Redesigning a minibinder for a phage head completion adaptor

The target was a head completion adaptor from an unclassified Caudoviricetes phage, or possibly one domain of it: MADQEIKVWAQESVQDPVKGNLQRRLIKEEEWLQGWGRLNGITNQQLNQLLYLVTSFSPPTDTCPYLHKNTQPVPQEALEMNGQPISVNTSPALFNFYGSNLDDLTASAPTGYTYIVRNH

The starting design was a minibinder of 92 residues: SKSMQEKHLKRVISKMKNSKNYQLFLILLKSYAKIVAKQEGVIPEDDDEDVIYFKSDEELEKDAVKIFKKLSPEGRQNVIQMASKMYAFLNQ

Modelled complex:
């Protein structure tokens, strides 16, 4: 099963003449610097803004394994999750997440599939 | 497999634990898991809140994992993929 791309969250603006953007609001610089360590909650506009930012960023460093059909060659920009060694020079994001070896997921994969991960 | 998906989620959580963005990560994770669970009908829709109030970090983590375990294989894959994107975004 191919990796299903996550769609951009709350990308449509819903403008109200009095209240402004009903979907999202900008995260204040103070919030970026200090976080919400003692806050008891956030608004839906703040949540939508954060999910929008996460989903609109196309991360080269997605470390999530996904299924690949064995009948097709492994994409050039992916590595098989078979316990193979990786290096910080060629796979810095994967090295930071997994260490010196990828997980071995061969026993976990459904028949006809292999777990793979994007190389970054 | 459910075991692989749970292991991956716990690893992302563990990697975020020492970050100054840990609470923000947990808020996002729980919120997204809840959205997916509502879409699957495994928890009831609750759509009348304008403000989302969050618990302690421990409670947020516990809630997120509990919801995650209720999801279909497809829902769990969706959540761990989003969790990985959250990790990448918050650590850029």
């Amino acid at each position: 099963m191919a990796d299903q791309e996550i769609k951009v969250w709350a990308q449509e603006s819903v403008q109200d003449p009095v209240k402004g953007n009903l979907q999202r609001r900008l995260i204040k610089e103070e919030e970026w610097l200090q976080g919400w360590g003692r806050l008891n909650g956030i608004t839906n506009q703040q949540l939508n803004q954060l999910l929008y930012l996460v989903t609109s960023f196309s991360p080269p460093t997605d470390t999530c394994p996904y299924l690949h059909k064995n009948t097709q060659p492994v994409p050039q920009e992916a590595l098989e999750m078979n316990g193979q060694p990786i290096s910080v020079n060629t796979s810095p994001a994967l090295f930071n997440f997994y260490g010196s070896n990828l997980d071995d997921l061969t026993a976990s994969a459904p028949t006809g599939y292999t777990y793979i991960v994007r190389n970054h | 497999s459910k075991s692989m998906q749970e292991k991956h989620l716990k690893r992302v959580i563990s990697k975020m634990k020492n970050s100054k963005n840990y609470q923000l990560f947990l808020i996002l994770l729980k919120s997204y898991a809840k959205i997916v669970a509502k879409q699957e009908g495994v928890i009831p829709e609750d759509d009348d809140e304008d403000v989302i109030y969050f618990k302690s970090d421990e409670e947020l983590e516990k809630d997120a994992v509990k919801i995650f375990k209720k999801l279909s294989p497809e829902g769990r894959q969706n959540v761990i993929q989003m969790a990985s994107k959250m990790y990448a975004f918050l650590n850029q």

The binder's first helix lay against target Cys64, Pro65, Phe97 and Tyr115. Its second helix met target Trp36, Leu47 and Leu50, a long loop followed target Asn40 to Asn44, and its fourth helix reached target Ile6, Val54 and Cys64. All structures and binding outcomes here were computed from models, and none was measured. Each candidate made one replacement in the current lead, the best binder up to that point.

The first candidate had tyrosine in place of Gln23, a second-helix residue that grazed target Trp36. One would expect it to bind about as tightly as the starting design, which remained the current lead. The ring rested on target Arg38, but contacts lost nearby at target Ile42 may have offset that gain.

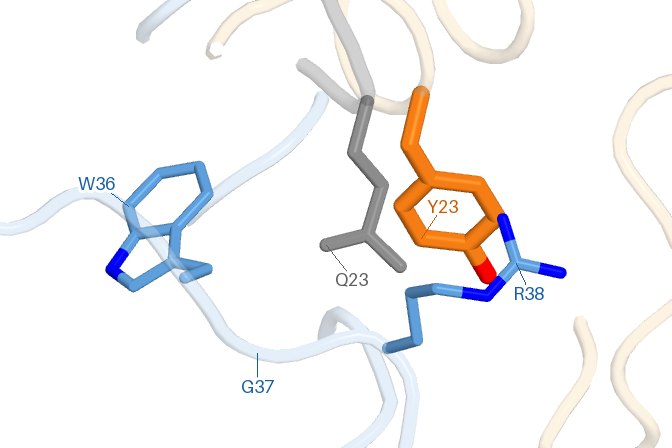
Tyrosine (new side chain, orange) in place of Gln23 (old side chain, gray), with target Trp36, Gly37 and Arg38 (blue). In every panel, a dashed line is a polar contact in that particular model; the text goes by what most predictions agree on, which may be fewer bonds.

Next came tyrosine in place of His8, which faced target Cys64, Pro65 and Phe97 from the first helix. It likely won on predicted binding and became the current lead. Tyrosine kept those partners and also reached target Thr63, with a hydrogen bond, while binder Ser84 gained a bond to that residue's backbone. The larger ring probably filled the site more completely.

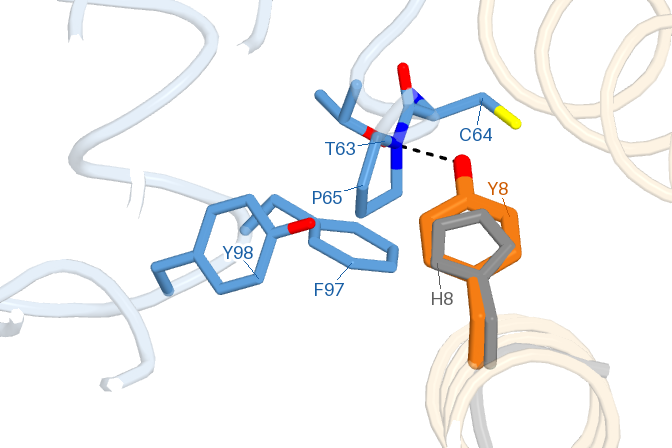
Tyrosine in place of His8, with target Thr63, Cys64, Pro65 and Phe97.

Tryptophan in place of Ser84 altered the fourth-helix residue now bonded to target Thr63. Its modelled affinity was far lower than the current lead's, so serine stayed. The ring lay against target Cys64 and Phe97, the hydrogen bond disappeared, and binder Ser1 and Met4 lost their hold on target Tyr115. In this sequence, accommodating the ring apparently disturbed the first helix.

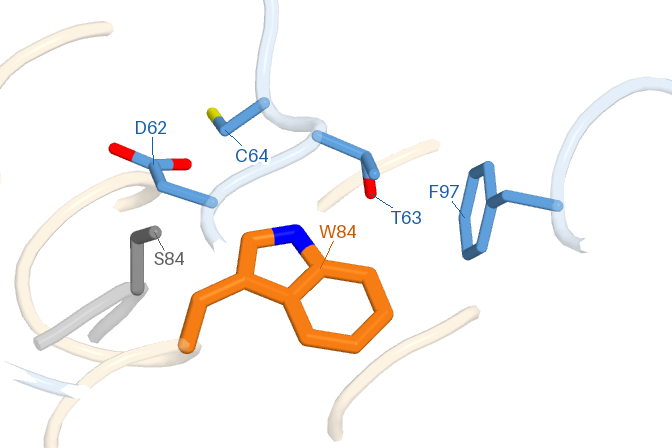
Tryptophan in place of Ser84, with target Asp62, Thr63, Cys64 and Phe97.

Asparagine in place of Phe54 changed a loop residue lying across target Trp36 to Arg38 and Asn40 to Ile42. The variant was predicted to bind about as strongly as the current lead and, like other ties, was not kept. Asparagine found no lasting partner, and binder Ile52 lost its backbone bond to target Ile42. Despite its broad contact, the phenylalanine seemed to contribute little.

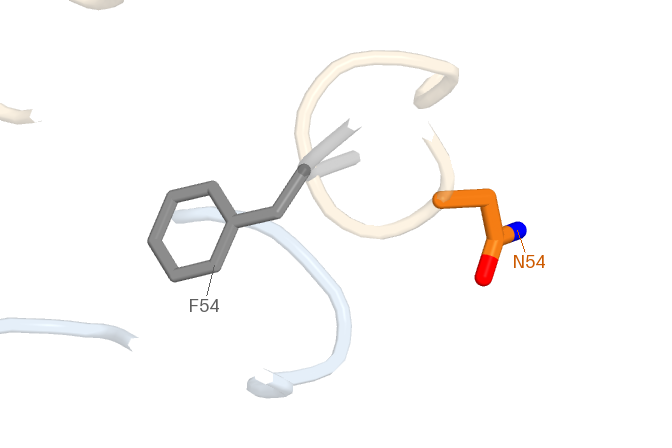
Asparagine in place of Phe54, with the old binder overlaid on the new pose and no target residue near enough to draw.

Glutamate in place of Met86 changed a fourth-helix neighbor of target Val54. One would expect this variant to bind more weakly than the current lead, and it was dropped. Glutamate still touched the valine, but a carboxylate gives up favorable contact with water when it lies against hydrocarbon, which probably explained the loss.

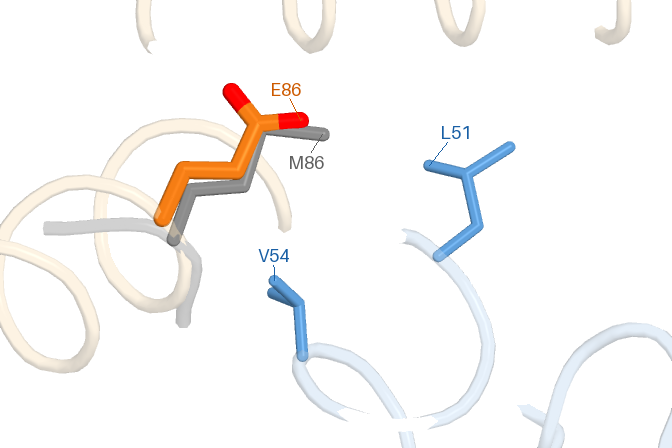
Glutamate in place of Met86, with target Leu51 and Val54.

Tryptophan in place of Met4 changed a first-helix residue that touched target Pro65, Leu105 and Tyr115. It likely won on computed binding and became the current lead, alongside Tyr8. Its partners were unchanged, and binder Ser1, Lys7 and Lys15 actually lost polar contacts. The broad, rigid indole presumably covered this patch better than flexible methionine had.

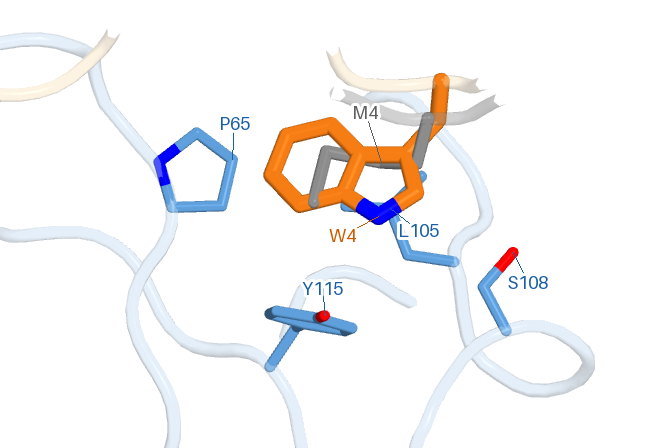
Tryptophan in place of Met4, with target Pro65, Leu105, Ser108 and Tyr115.

Alanine in place of Val51 shortened a loop residue resting on target Gly41. The predicted affinity was about the same as the current lead's. Alanine made no persistent contact, and neighboring backbone bonds to target Ile42 and Asn44 disappeared, again suggesting that little depended on the details of this loop.

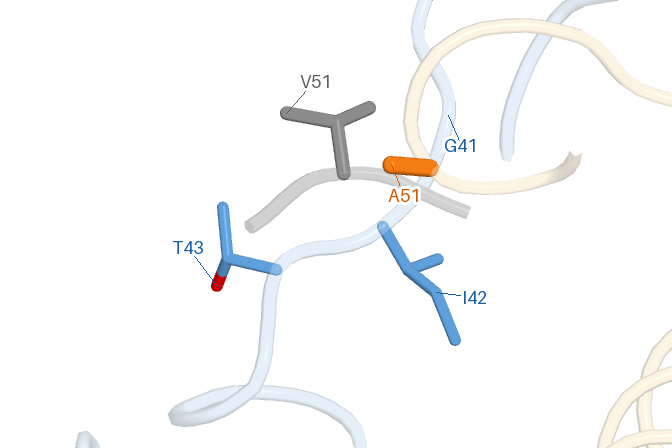
Alanine in place of Val51, with target Gly41, Ile42 and Thr43.

Tyrosine in place of Ile52 changed the adjacent residue, which touched target Ile42 and Leu47 and paired with the backbone of the former. In the model, it seemed to bind about as strongly as the current lead. The ring kept the nonpolar contacts without the backbone bond, apparently an adequate substitute.

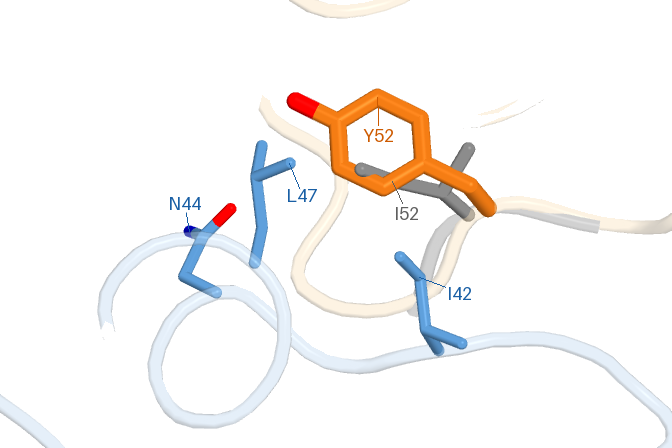
Tyrosine in place of Ile52, with target Ile42, Asn44 and Leu47.

Glutamate in place of Leu28 altered the second helix where it met target Leu50. One would expect far weaker binding than with the current lead, and leucine was retained. Glutamate still reached that residue, but binder Gln81, Met82 and Lys85 all parted from target Ile6. A charge on this hydrophobic surface may have unsettled the fourth helix as well.

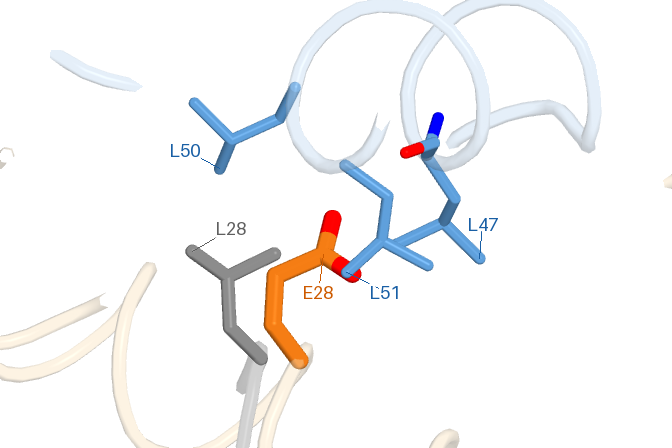
Glutamate in place of Leu28, with target Leu47, Leu50 and Leu51.

Valine in place of Tyr8 exchanged the ring that spanned target Thr63, Cys64, Pro65 and Phe97 for a branched side chain. Against the current lead, it likely lost heavily on predicted binding and was discarded. Valine only brushed target Pro65 and Phe97. Although hydrophobic, it was probably too short to fill the site.

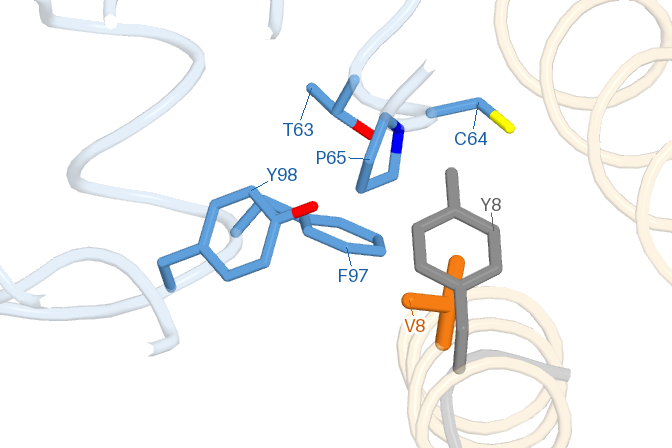
Valine in place of Tyr8, with target Thr63, Cys64, Pro65 and Phe97.

Glutamate in place of Gln81 changed a fourth-helix residue touching target Ile6 and Cys64. Seemingly, its modelled affinity matched the current lead's. Only the cysteine contact remained. Charge appeared easier to tolerate here than at binder positions 28 and 86, perhaps because this position already held a polar group.

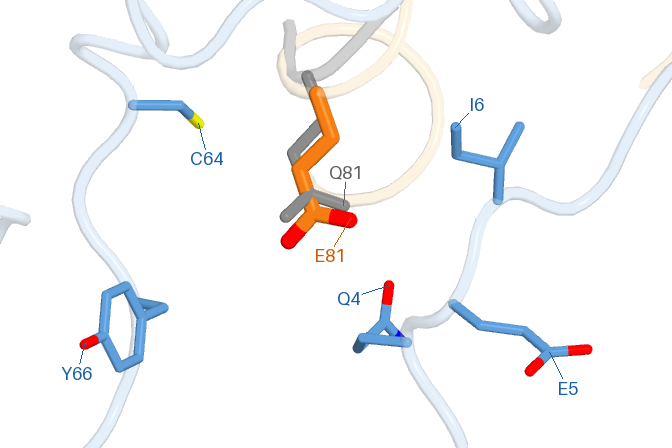
Glutamate in place of Gln81, with target Gln4, Ile6, Cys64 and Tyr66.

Arginine in place of Lys85 kept the positive charge of a fourth-helix residue lying against target Ile6. It was predicted to bind about as strongly as the current lead. Arginine bonded to the backbone of target Thr55, Ser58 and Pro59, while the helix lost contacts with target Ile6. The gains and losses may have cancelled.

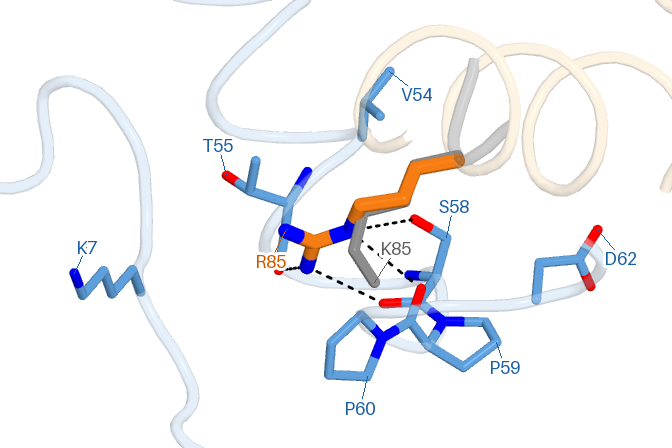
Arginine in place of Lys85, with target Thr55, Ser58, Pro59 and Pro60.

Leucine in place of Trp4 changed the residue covering target Pro65, Leu105 and Tyr115. One would expect this variant to bind far more weakly than the current lead, so tryptophan stayed. Leucine no longer reached the proline, which both methionine and tryptophan had touched. Reach across the patch seemed to matter more than the hydrogen bonds that binder Ser1 and Lys15 regained.

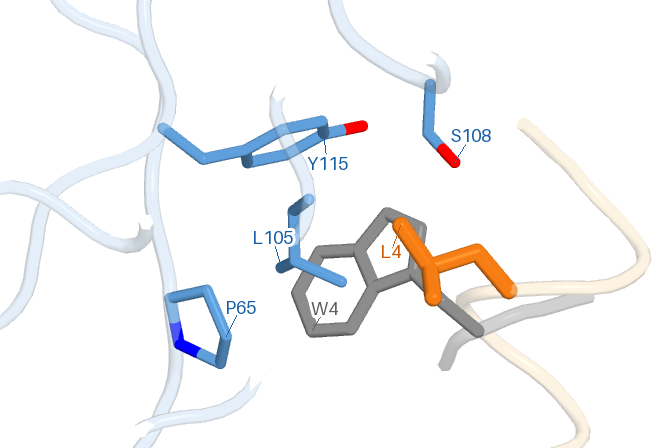
Leucine in place of Trp4, with target Pro65, Leu105, Ser108 and Tyr115.

Histidine in place of Gln81 revisited the position beside target Ile6 and Cys64. Against the current lead, it likely tied on computed binding. Histidine traded the cysteine contact for a hydrogen bond to target Asp62, apparently an even exchange.

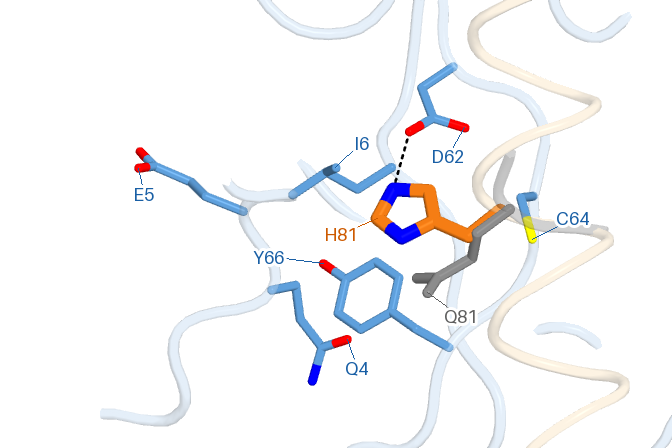
Histidine in place of Gln81, with target Ile6, Asp62, Cys64 and Tyr66.

Lysine in place of Asp50 reversed the charge of a loop residue whose backbone paired with that of target Asn44. Its predicted affinity was about the same as the current lead's. The pairing disappeared and lysine merely skimmed target Ile42 to Asn44, so neither the charge nor the bond seemed important.

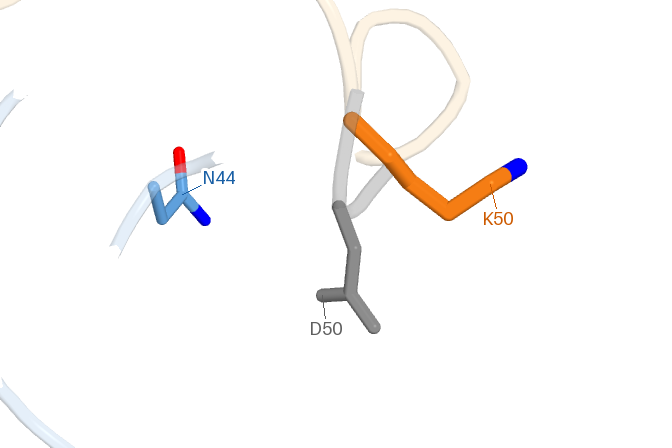
Lysine in place of Asp50, with target Asn44.

Tryptophan in place of Ile80 enlarged a fourth-helix residue seated against target Cys64. In the model, it seemed to bind far less strongly than the current lead and was rejected. The ring found no additional partner, while binder Gln77 lost its bond to the backbone of target Pro65 and binder Gln81 left target Ile6. The extra bulk probably crowded a close fit.

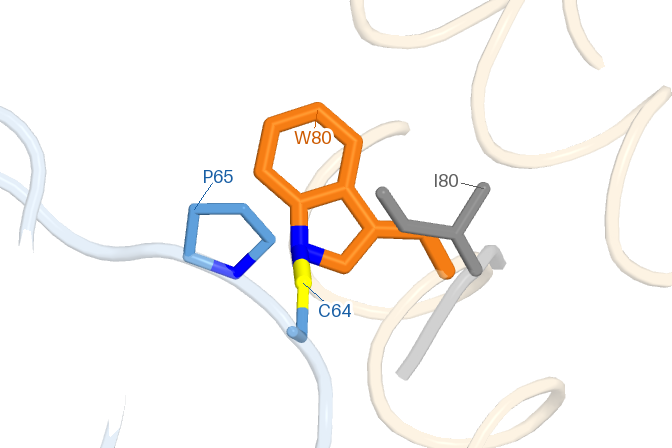
Tryptophan in place of Ile80, with target Cys64 and Pro65.

Phenylalanine in place of Tyr8 removed the hydroxyl from a residue hydrogen-bonded to target Thr63 and the backbone of target Cys64. One would expect it to bind about as tightly as the current lead, which kept tyrosine. The bonds vanished, but the ring still covered target Thr63, Cys64, Pro65 and Phe97. Together with the histidine and valine results, this pointed to ring size and shape as the main contribution.

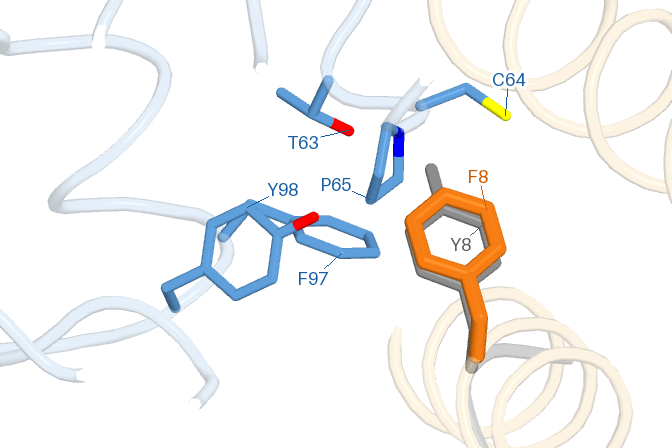
Phenylalanine in place of Tyr8, with target Thr63, Cys64, Pro65 and Phe97.

Tyrosine in place of Gln5 changed a first-helix residue in glancing contact with target Tyr115. Against the current lead, it likely lost on predicted binding and was set aside. It gained a hydrogen bond to that tyrosine, and binder Lys7 formed a salt bridge with target Asp103, although binder Phe54 left target Arg38. These contacts did not clearly explain the loss.

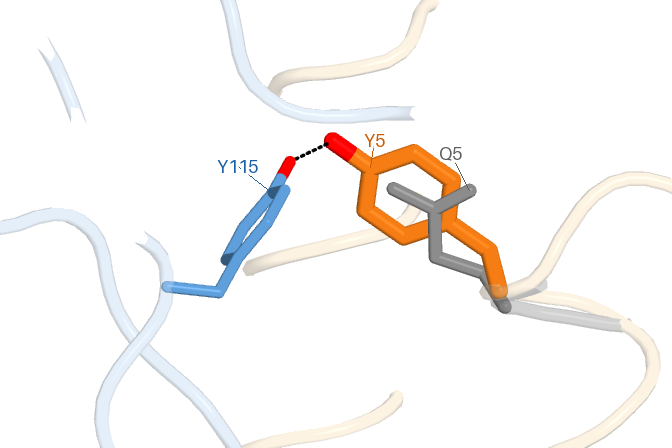
Tyrosine in place of Gln5, with target Tyr115.

Tryptophan in place of Ser84 was tried again, now with Trp4 in the binder and the serine still bonded to the backbone of target Thr63. Its modelled affinity was far higher than the current lead's, and it was kept. This time the ring spread across target Pro59, Thr61, Asp62, Thr63 and Phe97, with a hydrogen bond to the backbone of target Thr61. The earlier Trp84 candidate differed only in having Met4, so Trp4 may have steadied the first helix and allowed the new ring a better seat.

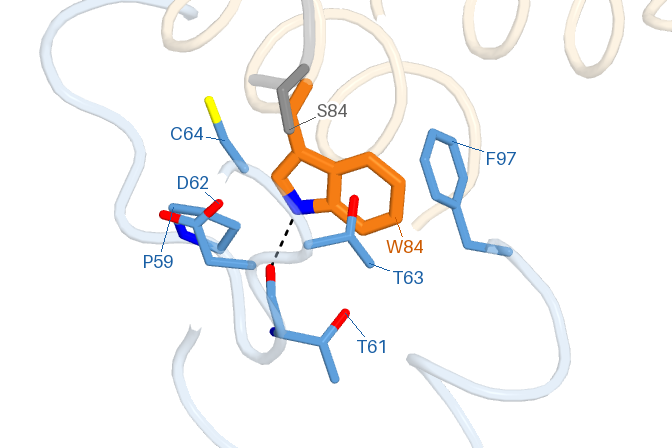
Tryptophan in place of Ser84, with target Pro59, Thr61 to Cys64 and Phe97.

That candidate, carrying Trp4, Tyr8 and Trp84, was the best overall. Its interface was modelled with confidence, and it was predicted to bind far better than the starting design.

Its sequence was: SKSWQEKYLKRVISKMKNSKNYQLFLILLKSYAKIVAKQEGVIPEDDDEDVIYFKSDEELEKDAVKIFKKLSPEGRQNVIQMAWKMYAFLNQ

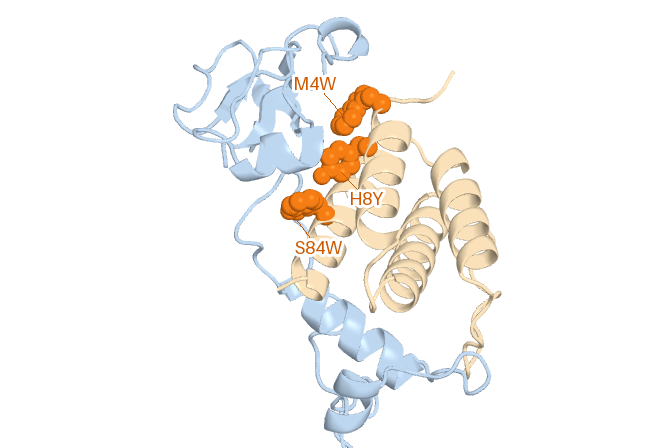
The whole final complex, with the target pale blue, the binder pale orange and the side chains that differ from the start as orange spheres.

The predictions favored aromatic side chains around the target loop from Pro59 to Pro65 and the nearby target residues Phe97, Leu105 and Tyr115. Binder position 4 did best with tryptophan, and position 8 with tyrosine or phenylalanine. Position 84 benefited from tryptophan when Trp4 was present, but suffered from it alongside Met4. Binder Leu28 and Met86 were best left nonpolar against target Leu50 and Val54, and binder Ile80 best left compact against target Cys64.

The predictions disfavored glutamate at binder positions 28 and 86, leucine at 4, valine at 8, tyrosine at 5 and tryptophan at 80. They were largely indifferent to the replacements tried in the binder's long loop and at positions 23, 81 and 85. On the whole, they rewarded well-fitted aromatic and hydrophobic surface more than additional hydrogen bonds.